# Reading a nanobody interface with a CheW-like domain

The target is a CheW-like domain-containing protein from Cyanophyceae, and the sequence may be one domain of it: MKSSAIALRSIPEQLGQVYLKFDLGAKVPVVVPMNYVREAISRSLQQLTPMPDMPPYVLGLMHRQAQVMWAIDLAQLLEVGSINAHLAEQDFIILRVGSTSFAIAVHQIHGSTWLSAEEIQPSLSHAAGRFSHYLSGCVLKKQEVMFVLDAEAIVQSPNFQRTESF

The starting binder is a nanobody (VHH): QVQLVESGGGVVQPGRSLRLSCAASGFTFSLLDMGWYRQAPGKQRELVASINFSGSDINYADSVKGRFTISRDNSKNTMYLQMNSLKPEDTAVYYCATLVYDYDGRLEPYHWGQGTQVTVSS

The predicted pose of the binder on its target:
Amino acid sequence: MKSSAIALRSIPEQLGQVYLKFDLGAKVPVVVPMNYVREAISRSLQQLTPMPDMPPYVLGLMHRQAQVMWAIDLAQLLEVGSINAHLAEQDFIILRVGSTSFAIAVHQIHGSTWLSAEEIQPSLSHAAGRFSHYLSGCVLKKQEVMFVLDAEAIVQSPNFQRTESF
Amino acid sequence: QVQLVESGGGVVQPGRSLRLSCAASGFTFSLLDMGWYRQAPGKQRELVASINFSGSDINYADSVKGRFTISRDNSKNTMYLQMNSLKPEDTAVYYCATLVYDYDGRLEPYHWGQGTQVTVSS
């Protein structure tokens, strides 16, 4: 074990984990566990390969380093909004859940945050309607509510499964 | 697990330059904010410079502003610190660290490297 760095840790590793914070649509702040996140990139929507007869939340195919994956407007898939398709550049997060990799278009990425299990409240199933099916909790931070995405629920959803069948 | 290995330290004369590198291993480098810290003998570890995951937000301690430049190359999982116009008070062990925001929005170190010694003396 490297001796000089451990004494200065400010956050105990056993009490929480790291999340990526971003916005879905204009004003839906969310976090996802960092272990699902592979990369964040910016890319024009015109660089995607469009596919005919796909649901509107499917933006097309993204080619990244020898991989081809679906690019999805996650806010639209989760029915909480949509991205602004008129932007010259779009932020994408590349997620991996099990063997499935896909890109999600997001409004704005805010960076990494540490959250303890005690900061995550599980009681949101009554407040968020259909969106709540894709959440594992929420975080109340003074004057802000952030939703904790359940990446496993997203890939298991009927809408996502229809996308993968193409 | 993330591992951080600093290199590029050494002994140099005042006014000279050094370039530090921080090589990271792990799938999360391109998604984490990063920073350089230093610790002089008998002093507390202090933040020298920070850079967010995309490289778009960079901050420096006042003591190094204009002399040091932080950068990152996410394709190589490497962060850099270019240190120009070095002074004896820059003598310290330099550490790279990953940075995360805490609940209150403060940027805090999370993973640490082993450190590399920089000595500026005649």
């Amino acid at each position: 074990m490297k001796s000089s760095a451990i004494a200065l840790r400010s956050i105990p590793e056993q009490l929480g984990q790291v999340y990526l914070k971003f916005d879905l649509g204009a004003k839906v702040p969310v976090v996802v566990p960092m272990n699902y996140v592979r990369e964040a990139i910016s890319r024009s929507l015109q660089q995607l390969t469009p596919m005919p007869d796909m649901p509107p939340y499917v933006l097309g195919l993204m080619h990244r380093q020898a991989q081809v994956m679906w690019a999805i407007d996650l806010a639209q898939l989760l029915e909480v909004g949509s991205i602004n398709a008129h932007l010259a550049e779009q932020d994408f997060i590349i997620l991996r859940v099990g063997s499935t990799s896909f890109a999600i278009a997001v409004h704005q990425i805010h960076g990494s945050t540490w959250l303890s299990a005690e900061e995550i409240q599980p009681s949101l199933s009554h407040a968020a309607g259909r969106f709540s099916h894709y959440l594992s909790g929420c975080v109340l931070k003074k004057q802000e509510v952030m939703f904790v995405l359940d990446a496993e629920a997203i890939v298991q959803s009927p809408n996502f499964q229809r996308t993968e069948s193409f | 697990q993330v591992q951080l290995v600093e290199s590029g330290g050494g002994v140099v004369q005042p006014g000279r330059s050094l370039r530090l590198s921080c090589a990271a291993s792990g799938f999360t480098f391109s998604l984490l904010d990063m920073g350089w810290y230093r610790q002089a003998p008998g002093k507390q570890r202090e933040l020298v410079a920070s850079i967010n995951f995309s490289g778009s937000d960079i901050n420096y301690a006042d003591s190094v502003k204009g002399r040091f430049t932080i950068s990152r190359d996410n394709s190589k999982n490497t962060m850099y610190l270019q240190m120009n116009s070095l002074k004896p008070e820059d003598t310290a062990v330099y550490y790279c660290a990953t940075l995360v925001y805490d609940y209150d929005g403060r940027l805090e170190p999370y993973h640490w490297g082993q450190g590399t010694q920089v000595t500026v003396s005649s």

The site lies mostly on target strands, including V18 and L20, R38 to A40, and I109 to W114, with helix residue M34 and loop residue V37 alongside. Residues are numbered sequentially along each chain, without an antibody numbering scheme.

All structures and binding effects here come from computer modelling rather than measurement. Each variant adds one mutation to the incumbent, the best design so far, and is compared with it.

## 1. D104Y

Problem: What happens when aromatic tyrosine replaces acidic D104 in the binder's CDR3?

Solution: The modelled interface is essentially unchanged, and the starting design remains the incumbent. D104 only grazes target K141, and tyrosine finds no lasting partner, suggesting a peripheral position.

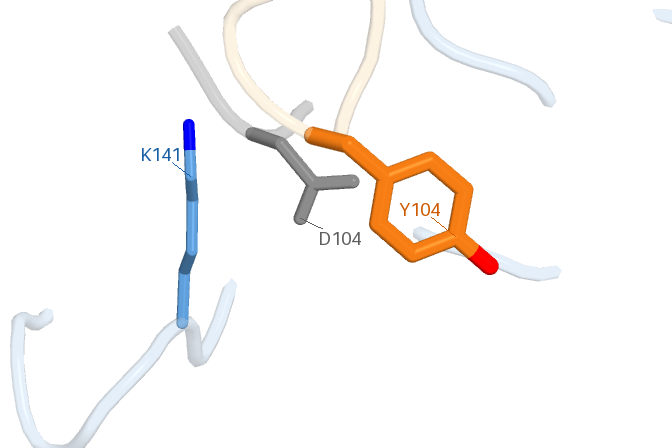
D104Y is shown near target K141, with the old side chain gray, the new one orange and the target blue. Only one of the repeated predictions is pictured each time, with dashes for its possible hydrogen bonds; some don't hold up in repeat predictions, and the text doesn't count them.

## 2. S30R

Problem: How does long, positively charged arginine fare in place of S30 in CDR1?

Solution: It is computed to be strongly unfavorable, so serine stays. S30 has no stable target contact, yet the variant cannot be placed reliably on the target. Lost contacts at this position therefore do not explain the result.

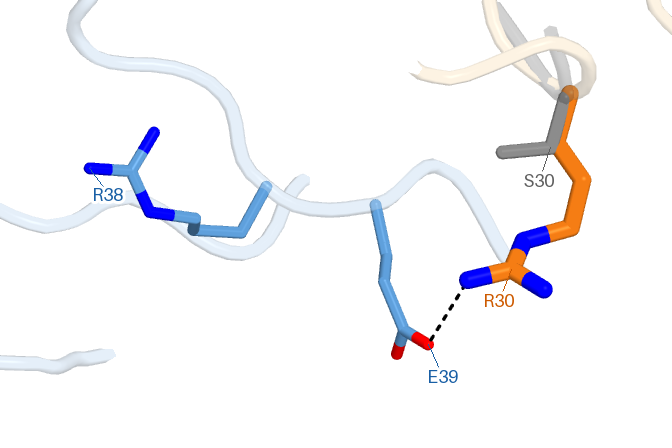
S30R is shown with target R38 and E39.

## 3. V100W

Problem: CDR3 residue V100 becomes tryptophan. How does the interface respond?

Solution: The modelled interface deteriorates sharply, and valine is retained. V100 rests against target V18, whereas the variant has no dependable binding geometry. The double ring is probably too large for this hydrophobic spot.

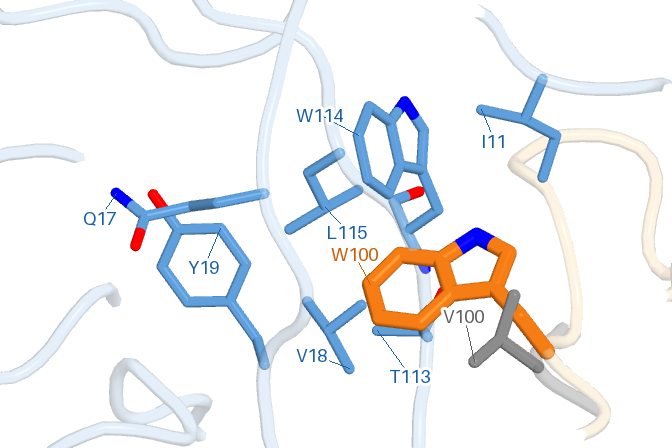
V100W is overlaid on the earlier design's pose, near target V18, T113 and W114.

## 4. V100I

Problem: What does isoleucine, one carbon larger than valine, do at the same position?

Solution: This mutation is also computed to be strongly unfavorable and is dropped. The incumbent's contact with target V18 gives way to an uncertain placement of the binder. Hydrophobicity and branching are preserved, so size is the likelier cause.

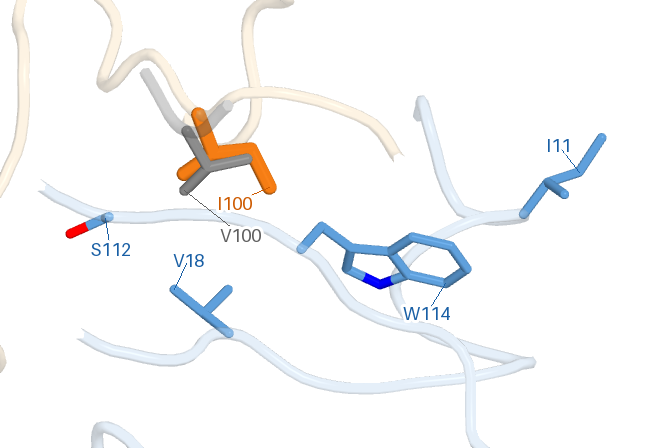
V100I appears with target I11, V18, S112 and W114.

## 5. L31D

Problem: What follows from exchanging CDR1 residue L31 for aspartate?

Solution: The modelled interface deteriorates, leaving the incumbent in place. L31 lies against target M34, V37 and A40, and its backbone hydrogen bonds to target S112. The variant yields no trustworthy complex, plausibly because burying a charge among these nonpolar groups is costly.

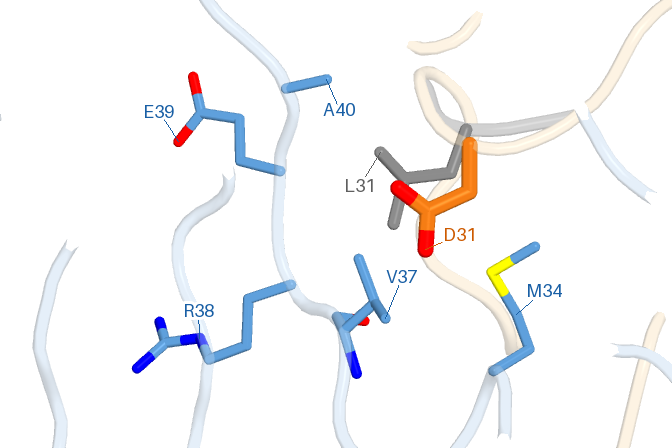
L31D is overlaid on the earlier design's pose, beside target M34, V37 and A40.

## 6. L31V

Problem: How does the shorter, beta-branched valine compare with L31?

Solution: The modelled interface improves, and this variant becomes the incumbent. V31 keeps leucine's contacts and adds target L20. Nearby, binder T28 now meets target R38, and binder S30 hydrogen bonds to the backbone of target A40. A compact hydrophobic side chain may let CDR1 settle closer.

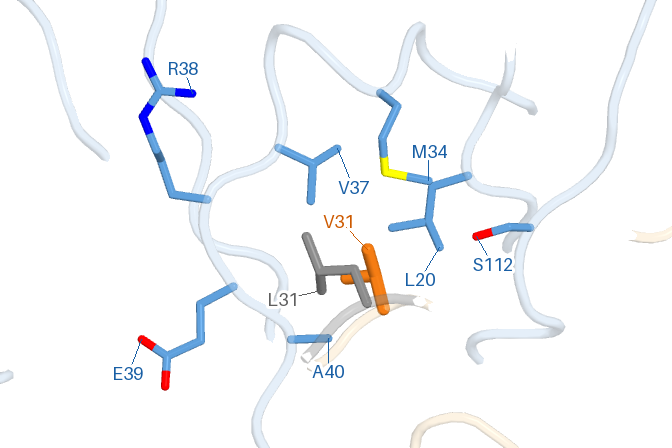
L31V is shown among target L20, M34, V37, A40 and S112.

## 7. F53T

Problem: In CDR2, aromatic F53 becomes small, polar threonine. What is the effect?

Solution: The mutation is computed to be unfavorable and is not kept. Phenylalanine lies against target I109 and G111, but threonine only brushes them, and the binder shifts. It seems too short to cover this part of the strand.

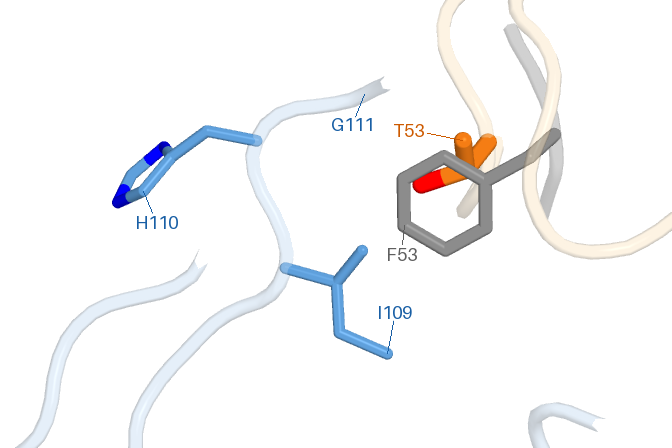
F53T is shown with target I109, H110 and G111.

## 8. Y103K

Problem: What happens when lysine replaces Y103 in CDR3?

Solution: The modelled interface deteriorates, so tyrosine stays. Y103 contacts target E119, V139 and K141 and hydrogen bonds to the backbone of target L140. Lysine retains only the bond from its own backbone to K141. A flexible, charged chain apparently cannot stand in for the ring and hydroxyl.

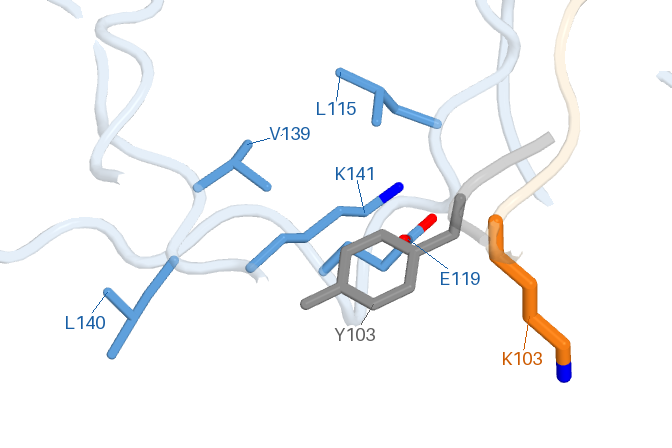
Y103K appears beside target E119, V139, L140 and K141.

## 9. S30L

Problem: How does a hydrophobic leucine fare at CDR1 position 30?

Solution: It is computed to be highly unfavorable, and the incumbent stands. Serine now hydrogen bonds to the backbone of target A40, while the leucine variant has no reliable docked arrangement. Leucine lacks the hydroxyl and, like arginine, may crowd the loop.

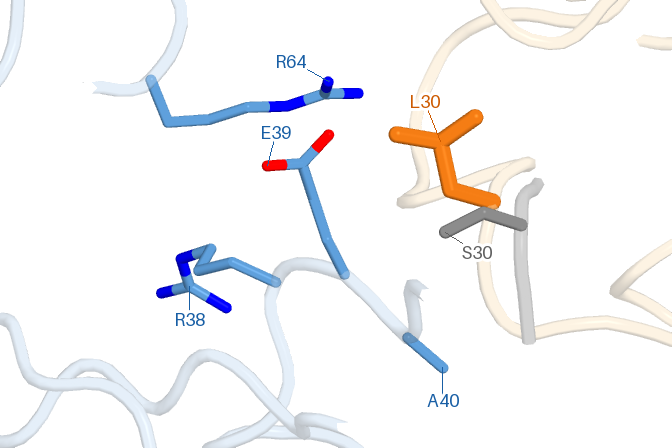
S30L is shown with target R38, E39, A40 and R64.

## 10. V100I

Problem: What does V100I do in CDR3 now that the incumbent carries L31V?

Solution: The modelled interface deteriorates, and V100 is kept. Isoleucine preserves valine's contacts with target V18 and S112 and adds W114, but binder Y103 loses its hydrogen bond to the target L140 backbone. The extra bulk may disturb the rest of CDR3.

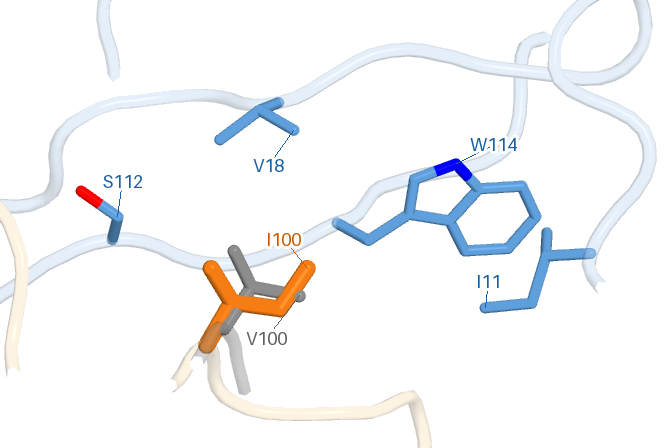
V100I is drawn among target I11, V18, S112 and W114.

## 11. Y110D

Problem: CDR3 residue Y110 becomes aspartate. How does the variant compare?

Solution: The modelled interface deteriorates severely, and the mutation is discarded. Tyrosine lies against target I11, V18 and W114; with aspartate, the binder's placement becomes uncertain. A short, charged group is presumably a poor cover for this hydrophobic surface.

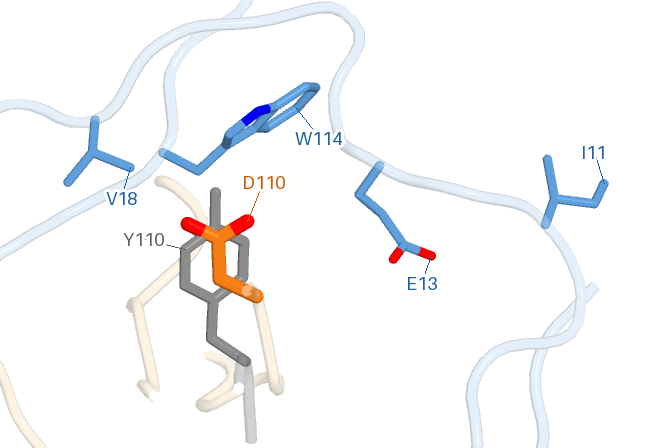
Y110D is shown with target I11, E13, V18 and W114.

## 12. T28G

Problem: What results when glycine removes the side chain of T28 in CDR1?

Solution: The mutation is computed to be favorable and joins L31V in the incumbent. Threonine contacts target V37 and R38 and hydrogen bonds to the V37 backbone. Glycine instead bonds backbone to backbone with R38, the binder shifts, and binder F27 also meets R38.

Glycine's flexibility may permit this pairing. The gain evidently outweighs the loss of hydrogen bonds from binder V31 to target S112 and from binder Y103 to target L140 and K141.

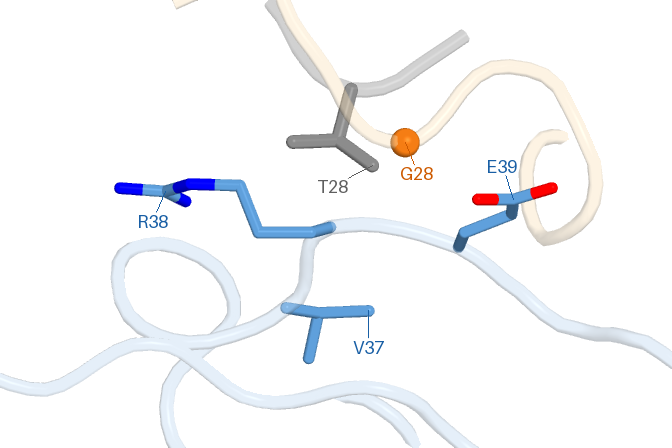
T28G appears beside target V37, R38 and E39.

## 13. Y101I

Problem: How does the interface respond to isoleucine in place of Y101 in CDR3?

Solution: The modelled interface holds about level, and tyrosine stays. Isoleucine loses the packing against target T113 and the backbone bond with S112, but its backbone still bonds to target T113 and W114. This position seems to work mainly through its main chain.

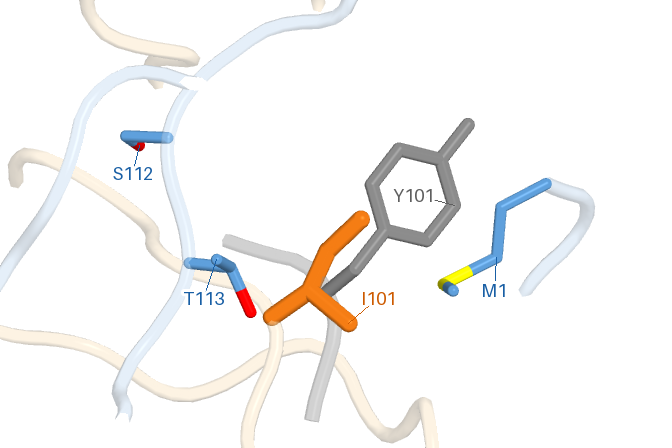
Y101I is shown with target M1, S112 and T113.

## 14. F53H

Problem: What does histidine, a smaller and polar ring, do in place of F53 in CDR2?

Solution: The modelled interface improves, and F53H is carried forward. Phenylalanine contacts target I109 and G111; histidine keeps the I109 contact and adds a hydrogen bond to its backbone. The binder shifts, and its Y103 stops packing against target K141. Unlike threonine, histidine appears to combine polarity with enough reach.

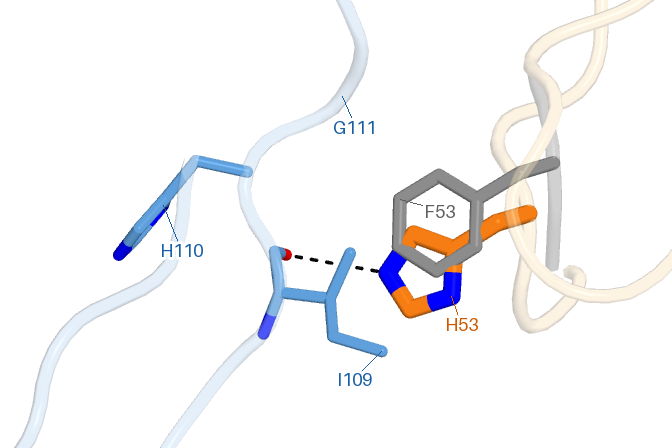
F53H is drawn beside target I109, H110 and G111.

## 15. S30R

Problem: How does S30R fare in CDR1 alongside T28G, L31V and F53H?

Solution: Again it is computed to be strongly unfavorable, so serine remains. Arginine keeps serine's packing and hydrogen bond with target A40 and adds target I41. However, the binder moves: its V100 loses target T113 and W114, and its Y110 also loses W114. Accommodating bulk here seems to pull CDR3 out of place.

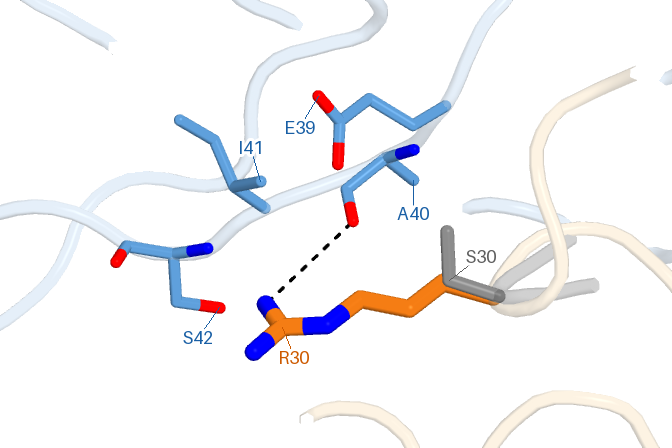
S30R is shown with target E39, A40, I41 and S42.

## 16. D102Q

Problem: What happens when neutral glutamine replaces acidic D102 in CDR3?

Solution: The mutation is computed to be roughly neutral and is not adopted. Aspartate only skims target T113, W114 and K141, and glutamine skims W114 alone. The binder shifts, bringing its Y101 against target S112 and its Y103 against target K141, without a clear net benefit.

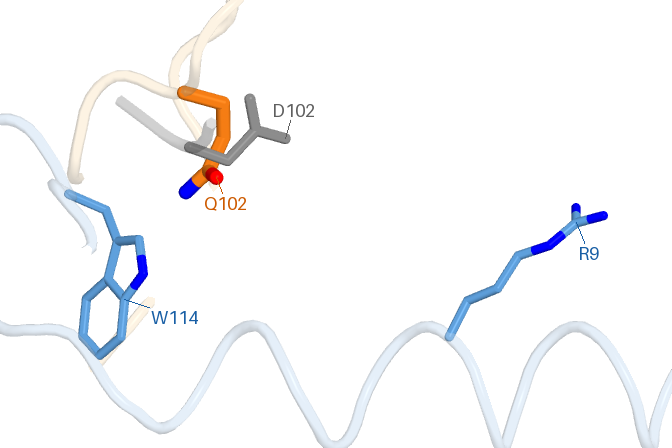
D102Q appears with target R9 and W114.

## 17. V31I

Problem: CDR1 residue V31 becomes isoleucine. What is the effect?

Solution: The modelled interface deteriorates greatly, and valine stays. Isoleucine keeps target M34, V37 and A40 but trades nonpolar L20 for acidic E39, while binder Y103 regains target K141. Leucine also misses L20, suggesting that larger side chains seat less well, though the contacts alone hardly explain so large a drop.

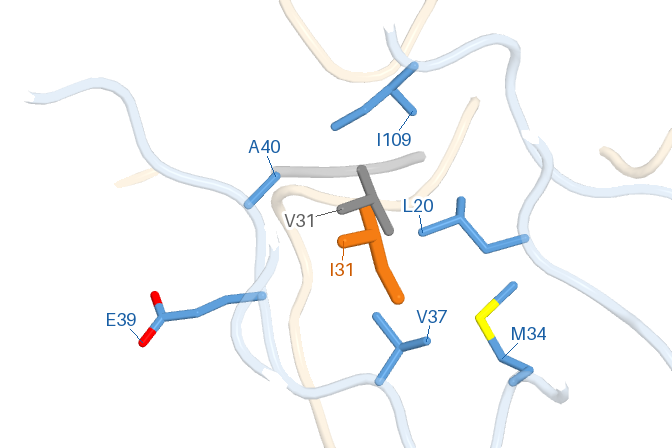
V31I is shown among target L20, M34, V37, E39 and A40.

## What this target wants from a binder

The best design carries T28G, L31V and F53H: QVQLVESGGGVVQPGRSLRLSCAASGFGFSVLDMGWYRQAPGKQRELVASINHSGSDINYADSVKGRFTISRDNSKNTMYLQMNSLKPEDTAVYYCATLVYDYDGRLEPYHWGQGTQVTVSS

Its interface is predicted with confidence and is computed to be far more favorable than the starting one.

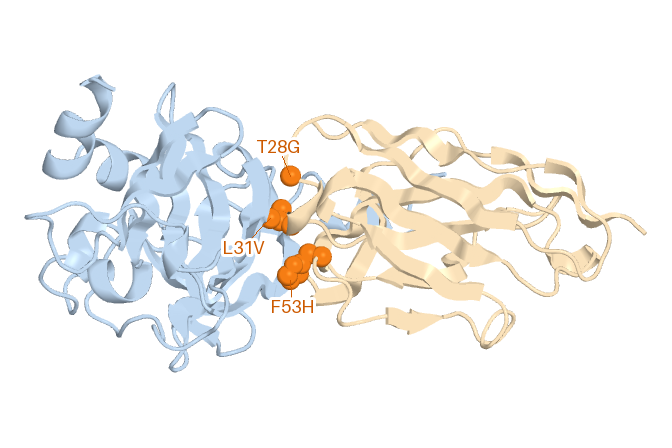
The whole final complex shows the target in pale blue and the binder in pale orange, with side chains that differ from the start as orange spheres.

In CDR1, the predictions favor compact residues. Binder G28 pairs with the backbone of target R38, with F27 packing alongside. Binder S30 bonds to the target A40 backbone, and V31 fits the hydrophobic patch of target L20, M34, V37 and A40. In CDR2, they favor a ring that can hydrogen bond, with H53 engaging target I109.

In CDR3, the predictions favor a small hydrophobic V100 and an aromatic Y110 against target V18 and W114. Binder position 101 supplies backbone bonds along target S112 to W114 and accepts tyrosine or isoleucine. Positions 102 and 104 tolerate the mutations tried. Tyrosine is preferred to lysine at 103 in an earlier incumbent, although its contacts later fade.

The predictions disfavor bulk at binder position 30, the larger replacements tried for valine at 31 and 100, aspartate at 31 or 110, and threonine at 53. Overall, they favor a close fit and hydrogen bonds to the target's backbone over extra contacts gained by enlarging a side chain.